# Pairing a minibinder with a strand of ribosome-binding factor A

An exposed β-strand poses a double chemical problem. Its backbone needs hydrogen-bond partners in the right geometry, while the surrounding side chains, some greasy and some charged, need compatible neighbours when water is displaced. Our target, ribosome-binding factor A from an unclassified Parcubacteria group bacterium, presents such a strand beside a helix and an acidic loop.

Target sequence: MPRRPEQLAQELRDQVGALLQQHIEFPEGTLVTVTRAEVTADGHSATVYLSVLPPERGPSALELLQLPLYELQGTLYKRLDRHPGPRIRFALEPSVSCPQ

Starting minibinder, 78 residues: MRELAERFEKVFKEELGLKVLEAEGFKLKGGRVKLFFRVRFGNRGGVRIFIESKKKLKKMSKEEIKALLKEAAKFILN

Modelled complex:
Amino acid sequence: MPRRPEQLAQELRDQVGALLQQHIEFPEGTLVTVTRAEVTADGHSATVYLSVLPPERGPSALELLQLPLYELQGTLYKRLDRHPGPRIRFALEPSVSCPQ
Amino acid sequence: MRELAERFEKVFKEELGLKVLEAEGFKLKGGRVKLFFRVRFGNRGGVRIFIESKKKLKKMSKEEIKALLKEAAKFILN
């Protein structure tokens, strides 16, 4: 029962993370963190942010997620009990690649 | 794989001060290892971290693990 965009975003992060845990094998040699989600003001779109280490593996991780994305969205809508739910996309956290 | 996951969990807790809600480890084909952690920062919900690698994880020093996890947890710590 998400009532506010920030509550929905937190729920999305948690539920998407659970689905990735259950269904996704990331590329060898990667560390992936599901960091946060953003939901548009109208509630129709959401971006789930990932940090990927090493940073050069980020695009590969995103590409791997695109294949199951349609099925993940369907499962997510059932878990959120929202019809329709927000359309999900994945993006990389820009600050993870802070070079030092 | 439980021992490896516990080693990483200990670094989260003792070196980074993060509460680990779940920690799991799986041995995959070809000597690959999959680790999963759900980590809480403050009173917020858990952040999920996935690590997949070959035998390299077993040979990492405590300091190497700390550096890796500190980088991964930057968004939680900052």

All structures and binding effects here are model predictions, untested by experiment. Each variant is made from the current lead, the best design so far, and compared with it. Mutations always refer to the binder.

## Variant 1: R48K and I49L

The modelled interaction gets stronger, and this variant becomes the current lead. The binder's third strand shifts register, with L49 replacing F50 as the backbone partner of target V32. Position 48 leaves the target helix to hydrogen-bond with target T33, while position 49 moves from target L31 and T33 to L20 and Q21. The new alignment may explain the gain, but this pair does not separate the mutations.

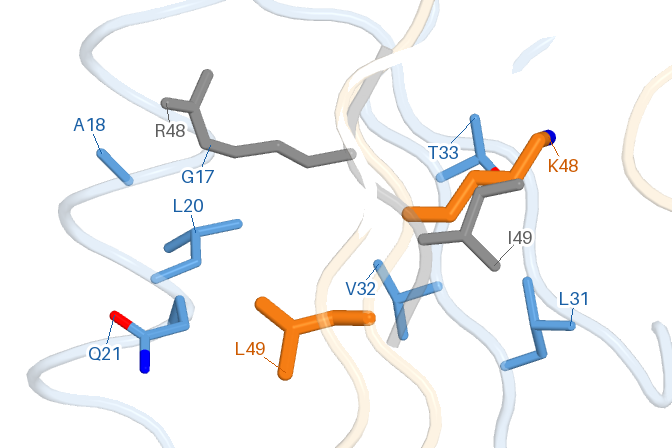
R48K and I49L near target L20, Q21, L31 and T33, with old side chains gray, new ones orange and target residues blue. In every panel, a dashed line is a polar contact in that particular model; only those that persist from model to model count as bonds in the text.

## Variant 2: L49I

Restoring isoleucine is expected to enhance affinity and is carried forward, leaving R48K as the only change from the start. I49 keeps leucine's contacts and also reaches target F26. Its β-branched shape, generally comfortable in strands, may fit this hydrophobic spot better.

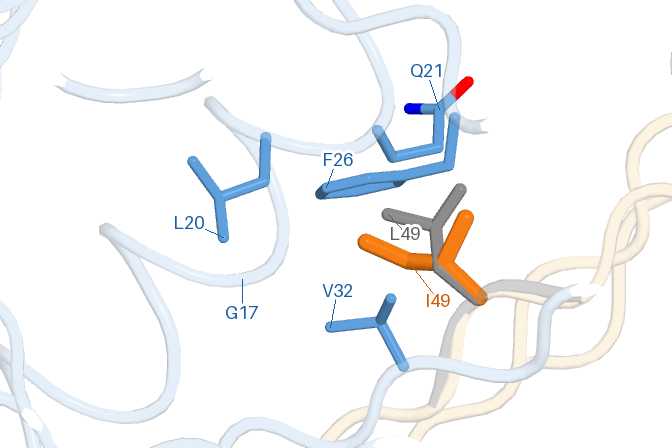
L49I among target L20, Q21, F26 and V32.

## Variant 3: R40Y and E71R

This pair is predicted to be harmless but no help, so the current lead stays. On the binder's second strand, Y40 replaces a salt bridge to target D14 with a hydrogen bond and removes a positive charge near target R13; these effects may cancel. On the third helix, R71 rests against target L53 as glutamate does.

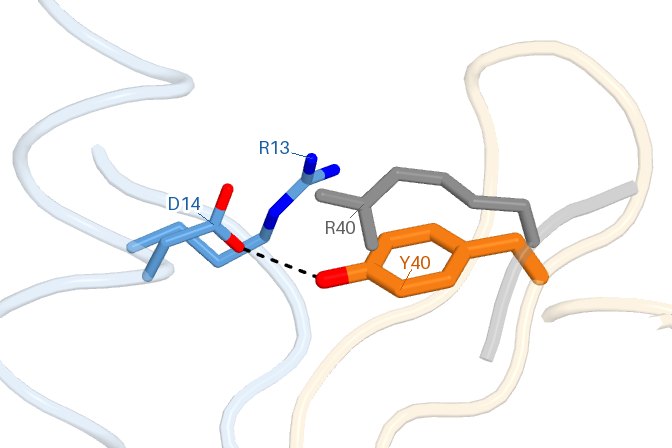
R40Y beside target R13 and D14.

## Variant 4: R32Q and E52R

The modelled interaction gets much weaker, and both mutations are dropped. Q32 hydrogen-bonds to target E28 but gives up arginine's salt bridge with target E25. R52 removes a like-charge pairing with target E28, yet only grazes the loop. Binder I51 also loses its backbone bond to target T30, suggesting that the strand pairing frays.

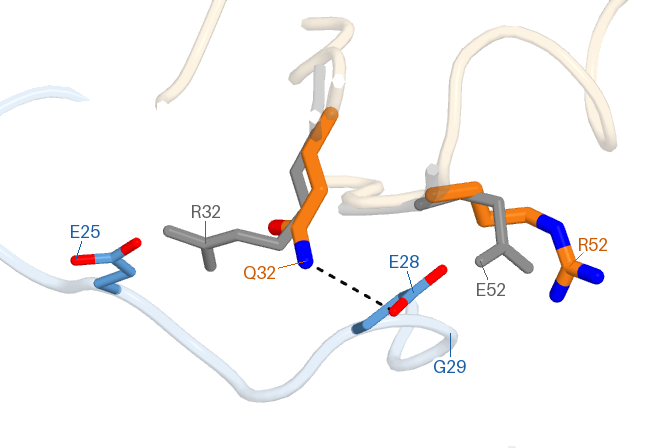
R32Q and E52R near target E25, E28 and G29.

## Variant 5: F36D and I51R

These mutations are predicted to be very harmful and are discarded. In the current lead, F36 covers target A18 and Q21, and I51 lies against target E25 and F26. The variant cannot be placed reliably, so its contacts are unknown. Putting charges at two hydrophobic contact positions is a plausible cause.

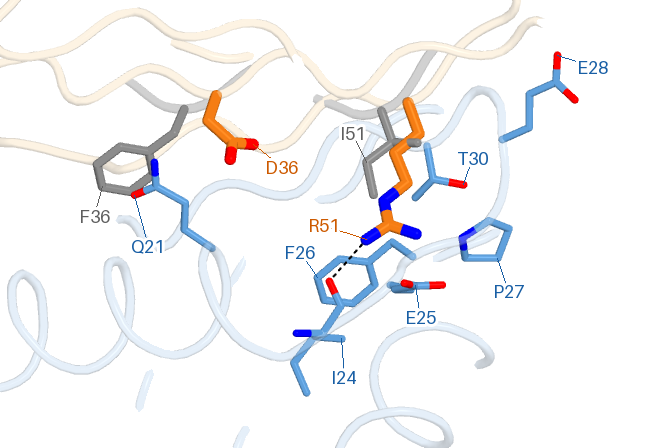
F36D and I51R with target Q21, E25, F26 and T30.

## Variant 6: F50A

Trimming this third-strand residue is expected to reduce affinity, so phenylalanine stays. Its ring spans target G29, T30 and L31, whereas alanine reaches only L31. The lost coverage of the target strand probably accounts for the cost.

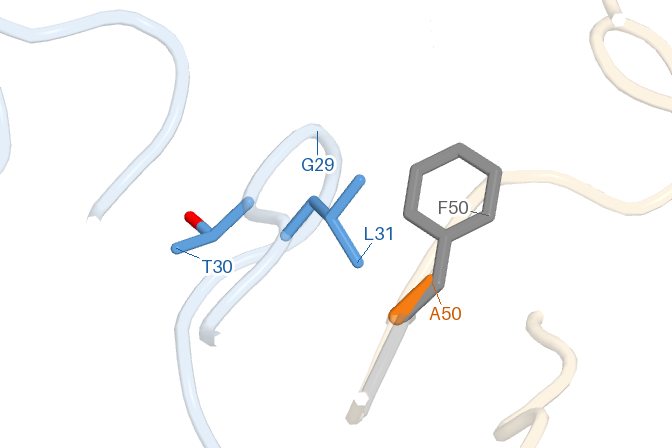
F50A over target G29, T30 and L31.

## Variant 7: S53R and F75W

Predicted binding is essentially unchanged, and neither mutation is kept. R53 makes fuller contact with target E28 than serine does. On the third helix, W75 still touches target T35 and hydrogen-bonds to target S51, but loses phenylalanine's contact with target E93. A different aromatic ring seems acceptable here.

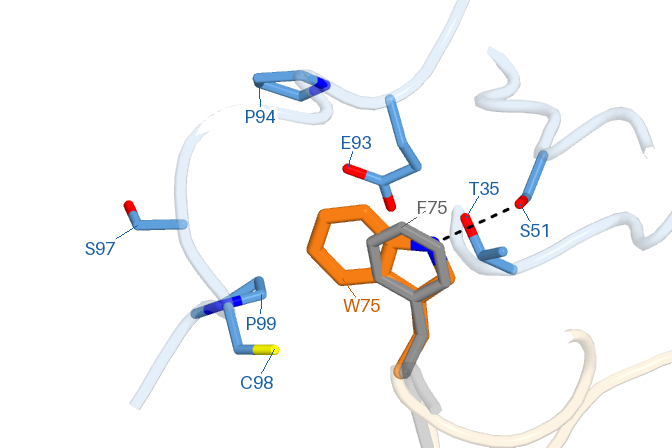
F75W near target T35, S51, E93 and P94.

## Variant 8: I49Q

Glutamine is predicted to be harmless, though it does not displace the current lead. It keeps the backbone pairing with target V32 and the contact with target F26, and exchanges isoleucine's packing against target L20 and Q21 for a hydrogen bond to the L20 backbone. A neutral polar group may be tolerated because it finds a partner.

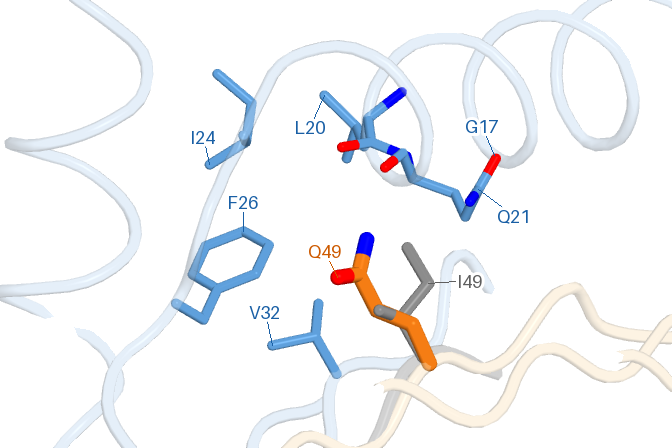
I49Q among target L20, Q21, F26 and V32.

## Variant 9: K34R and R38K

The modelled interaction holds steady, and the current lead stands. Both swaps preserve charge on the second strand. R34 reproduces lysine's hydrogen bonds to target Q21. K38 still touches target D14 but lacks arginine's salt bridge, hinting that this bridge contributes little.

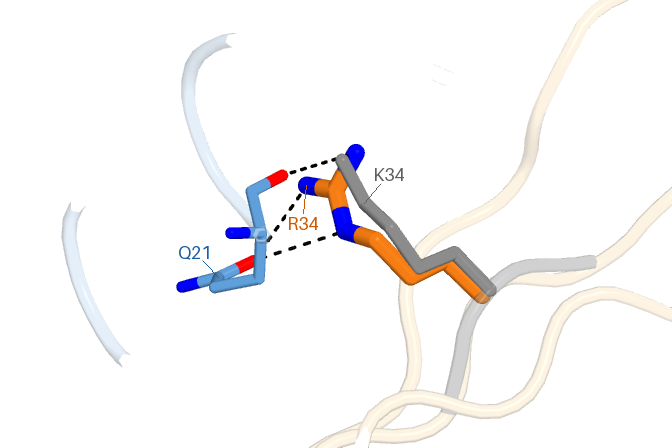
K34R beside target Q21.

## Variant 10: R38N and R40T

Together these mutations are predicted to be helpful, and both enter the current lead. Each arginine's salt bridge to target D14 disappears: N38 only brushes that residue, and T40 has no consistent target partner. Relief of repulsion near target R13 may contribute, but the contacts do not clearly explain the gain. Exposed salt bridges often yield little because water already solvates both charges well.

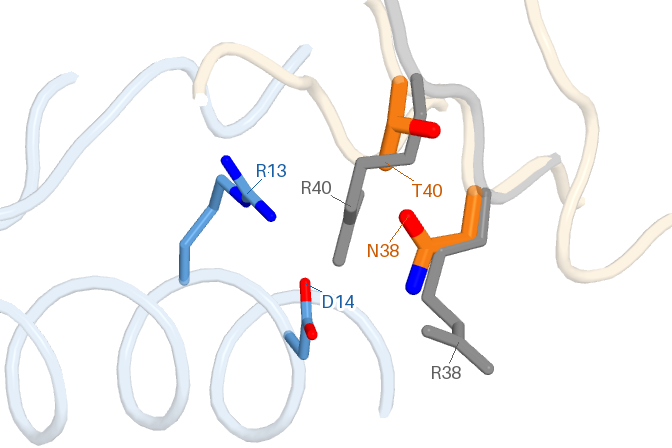
R38N and R40T near target R13 and D14.

## Variant 11: G45A

Adding a methyl group is expected to reduce affinity, so glycine stays. Either residue, early in the third strand, makes only glancing contact with target R13 and T35, which leaves the loss unexplained. Glycine may permit a backbone shape that alanine disfavors.

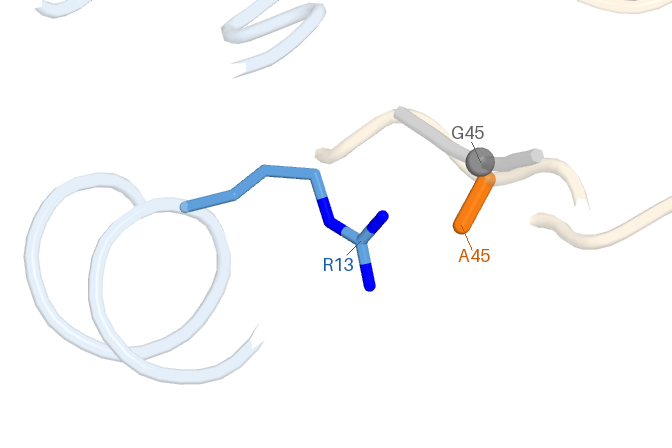
G45A beside target R13.

## Variant 12: T40R and K48L

The modelled interaction gets stronger, making this the current lead. R40 regains its salt bridge to target D14, along with its proximity to target R13. L48 trades lysine's hydrogen bond to target T33 for nonpolar contact across L31 and T33, and binder A72 gains a backbone hydrogen bond to that threonine. Better hydrophobic coverage is a reasonable explanation, although neither mutation is tested alone.

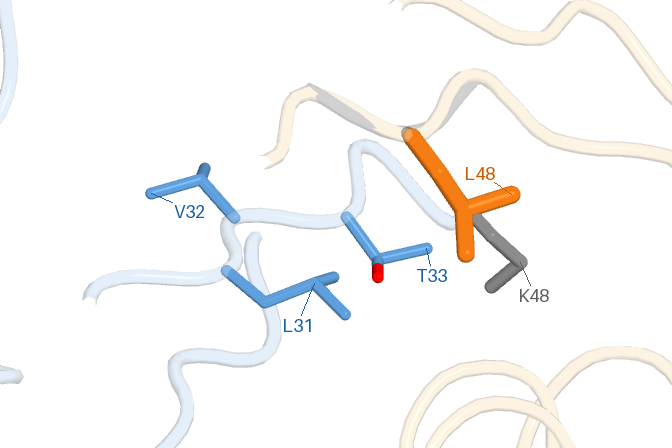
K48L over target L31, V32 and T33.

## Variant 13: F36H and I51L

Expected affinity stays about level, and the pair is set aside. H36 keeps contact with target Q21 but loses A18. L51 touches target E25 and E28 instead of E25 and F26, while its backbone still pairs with target G29 and T30. That preserved pairing may matter more than the exact side-chain fit.

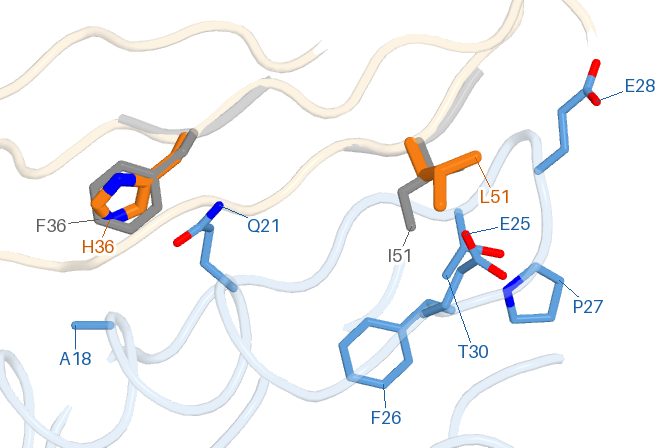
F36H and I51L with target A18, Q21, E25, F26 and E28.

## Variant 14: F36Y and I51V

These substitutions are predicted to be harmless, with no gain to carry forward. Y36 covers target A18 and Q21 as phenylalanine does. The smaller V51 moves from target E25 and F26 to P27 and retains its backbone bonds. Both positions appear to accept chemically similar residues.

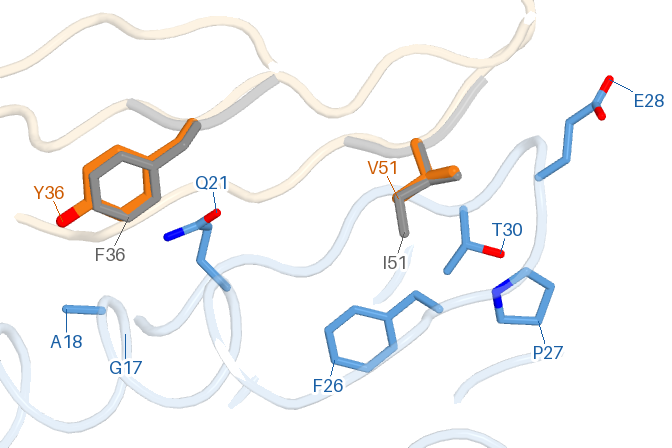
F36Y and I51V with target A18, Q21, F26 and P27.

## Variant 15: F36Y and G45Q

Here the modelled interaction gets weaker, and the current lead is retained. Y36 touches target Q21 but no longer A18. Q45 replaces glycine's backbone hydrogen bond to target R13 with packing against it and a hydrogen bond to target D14, while binder R40 loses its salt bridge. Since tyrosine is tolerated in variant 14 and G45A is unfavorable alone, G45Q is the likelier cause.

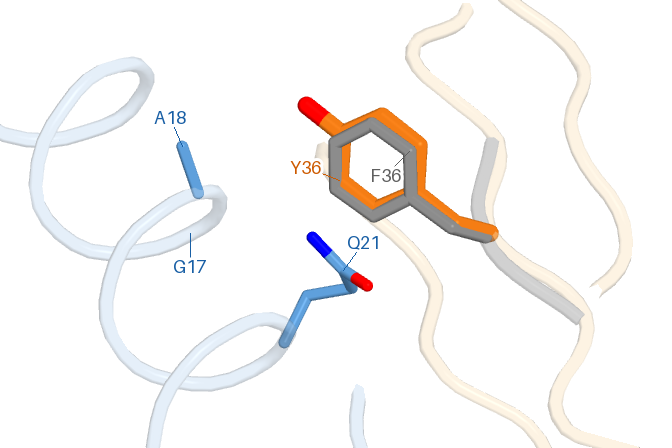
F36Y beside target G17, A18 and Q21.

## Variant 16: G45P and V47I

This combination is expected to reduce affinity sharply and is rejected. P45 touches target R13 but loses glycine's backbone hydrogen bond to it. I47 keeps valine's contacts with target G17 and V34 and adds D14. Proline restricts the backbone and has no amide hydrogen, so it may distort the strand, though V47I could share responsibility.

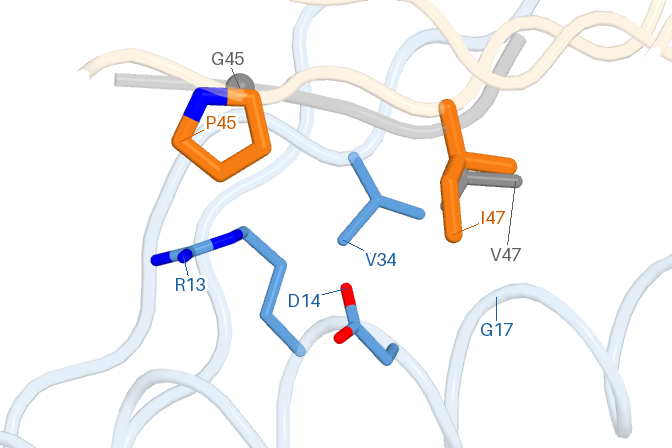
G45P and V47I near target R13, D14, G17 and V34.

## Variant 17: F50R and F75G

Replacing both rings is predicted to be harmful, so both remain. R50 keeps contact with target L31 and hydrogen-bonds to the backbone of target G29, but no longer covers T30. G75 gives up phenylalanine's contacts with target T35, S51 and E93, and glycine also tends to destabilize helices. Either change could contribute.

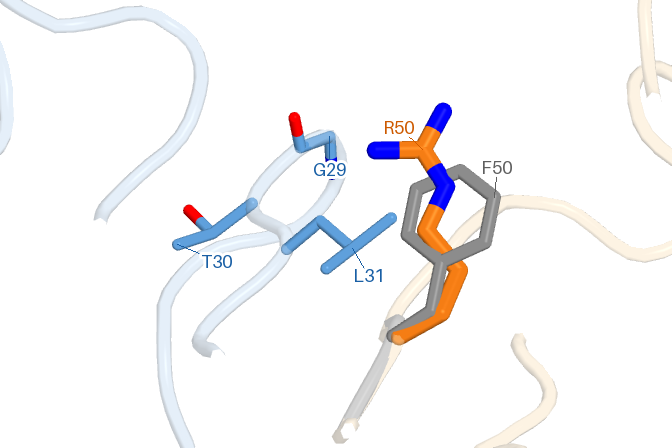
F50R over target G29, T30 and L31.

## Variant 18: I49E and I51F

The modelled interaction gets far weaker, and the variant is discarded. E49 loses isoleucine's contact with target L20 and hydrogen-bonds to the backbone of target Q21. F51 keeps the same partners as I51, while binder F36 loses target A18 and binder A72 loses its bond to target T33. A new salt bridge from binder K56 to target E28 does not compensate. Because glutamine is tolerated at position 49, partly burying a charge is a plausible problem, as is the added bulk at 51.

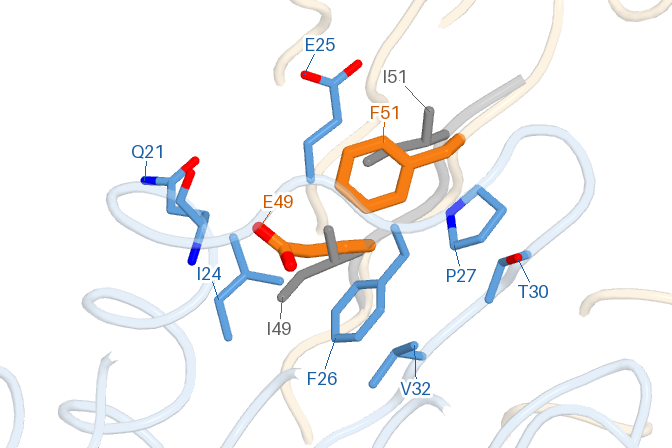
I49E and I51F near target Q21, E25, F26 and V32.

## The final design

The overall best is variant 12, which differs from the start only by R38N and R48L. Its modelled interaction is far stronger than the starting design's, and its interface is predicted with confidence.

Final sequence: MRELAERFEKVFKEELGLKVLEAEGFKLKGGRVKLFFNVRFGNRGGVLIFIESKKKLKKMSKEEIKALLKEAAKFILN

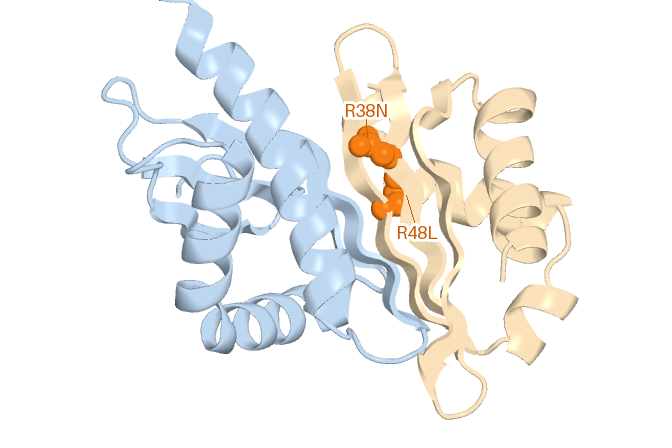
The final complex, with the target pale blue, the binder pale orange and the side chains changed by R38N and R48L as orange spheres.

## What this target wants from a binder

The predictions favor a strand that extends the target's sheet, with binder V47, I49 and I51 pairing through their backbones with target V34, V32, T30 and G29. Isoleucine suits position 49, where glutamine also serves, and aliphatic residues suit 51.

Around that strand, they favor nonpolar coverage. Binder L48, F50, L68 and A72 surround target L31, an aromatic residue at 36 lies against the target helix, and another at 75 meets target T35 and S51. At the rim, binder K34 hydrogen-bonds to target Q21 and binder R32 pairs with target E25, while extra salt bridges to target D14 appear dispensable.

The predictions argue against replacing G45 or shrinking F50. With less certainty, because the mutations come in pairs, they also disfavor charges at 36, 49 and 51, a bulky ring at 51, loss of the ring at 75, and combining R32Q with E52R beside the acidic loop.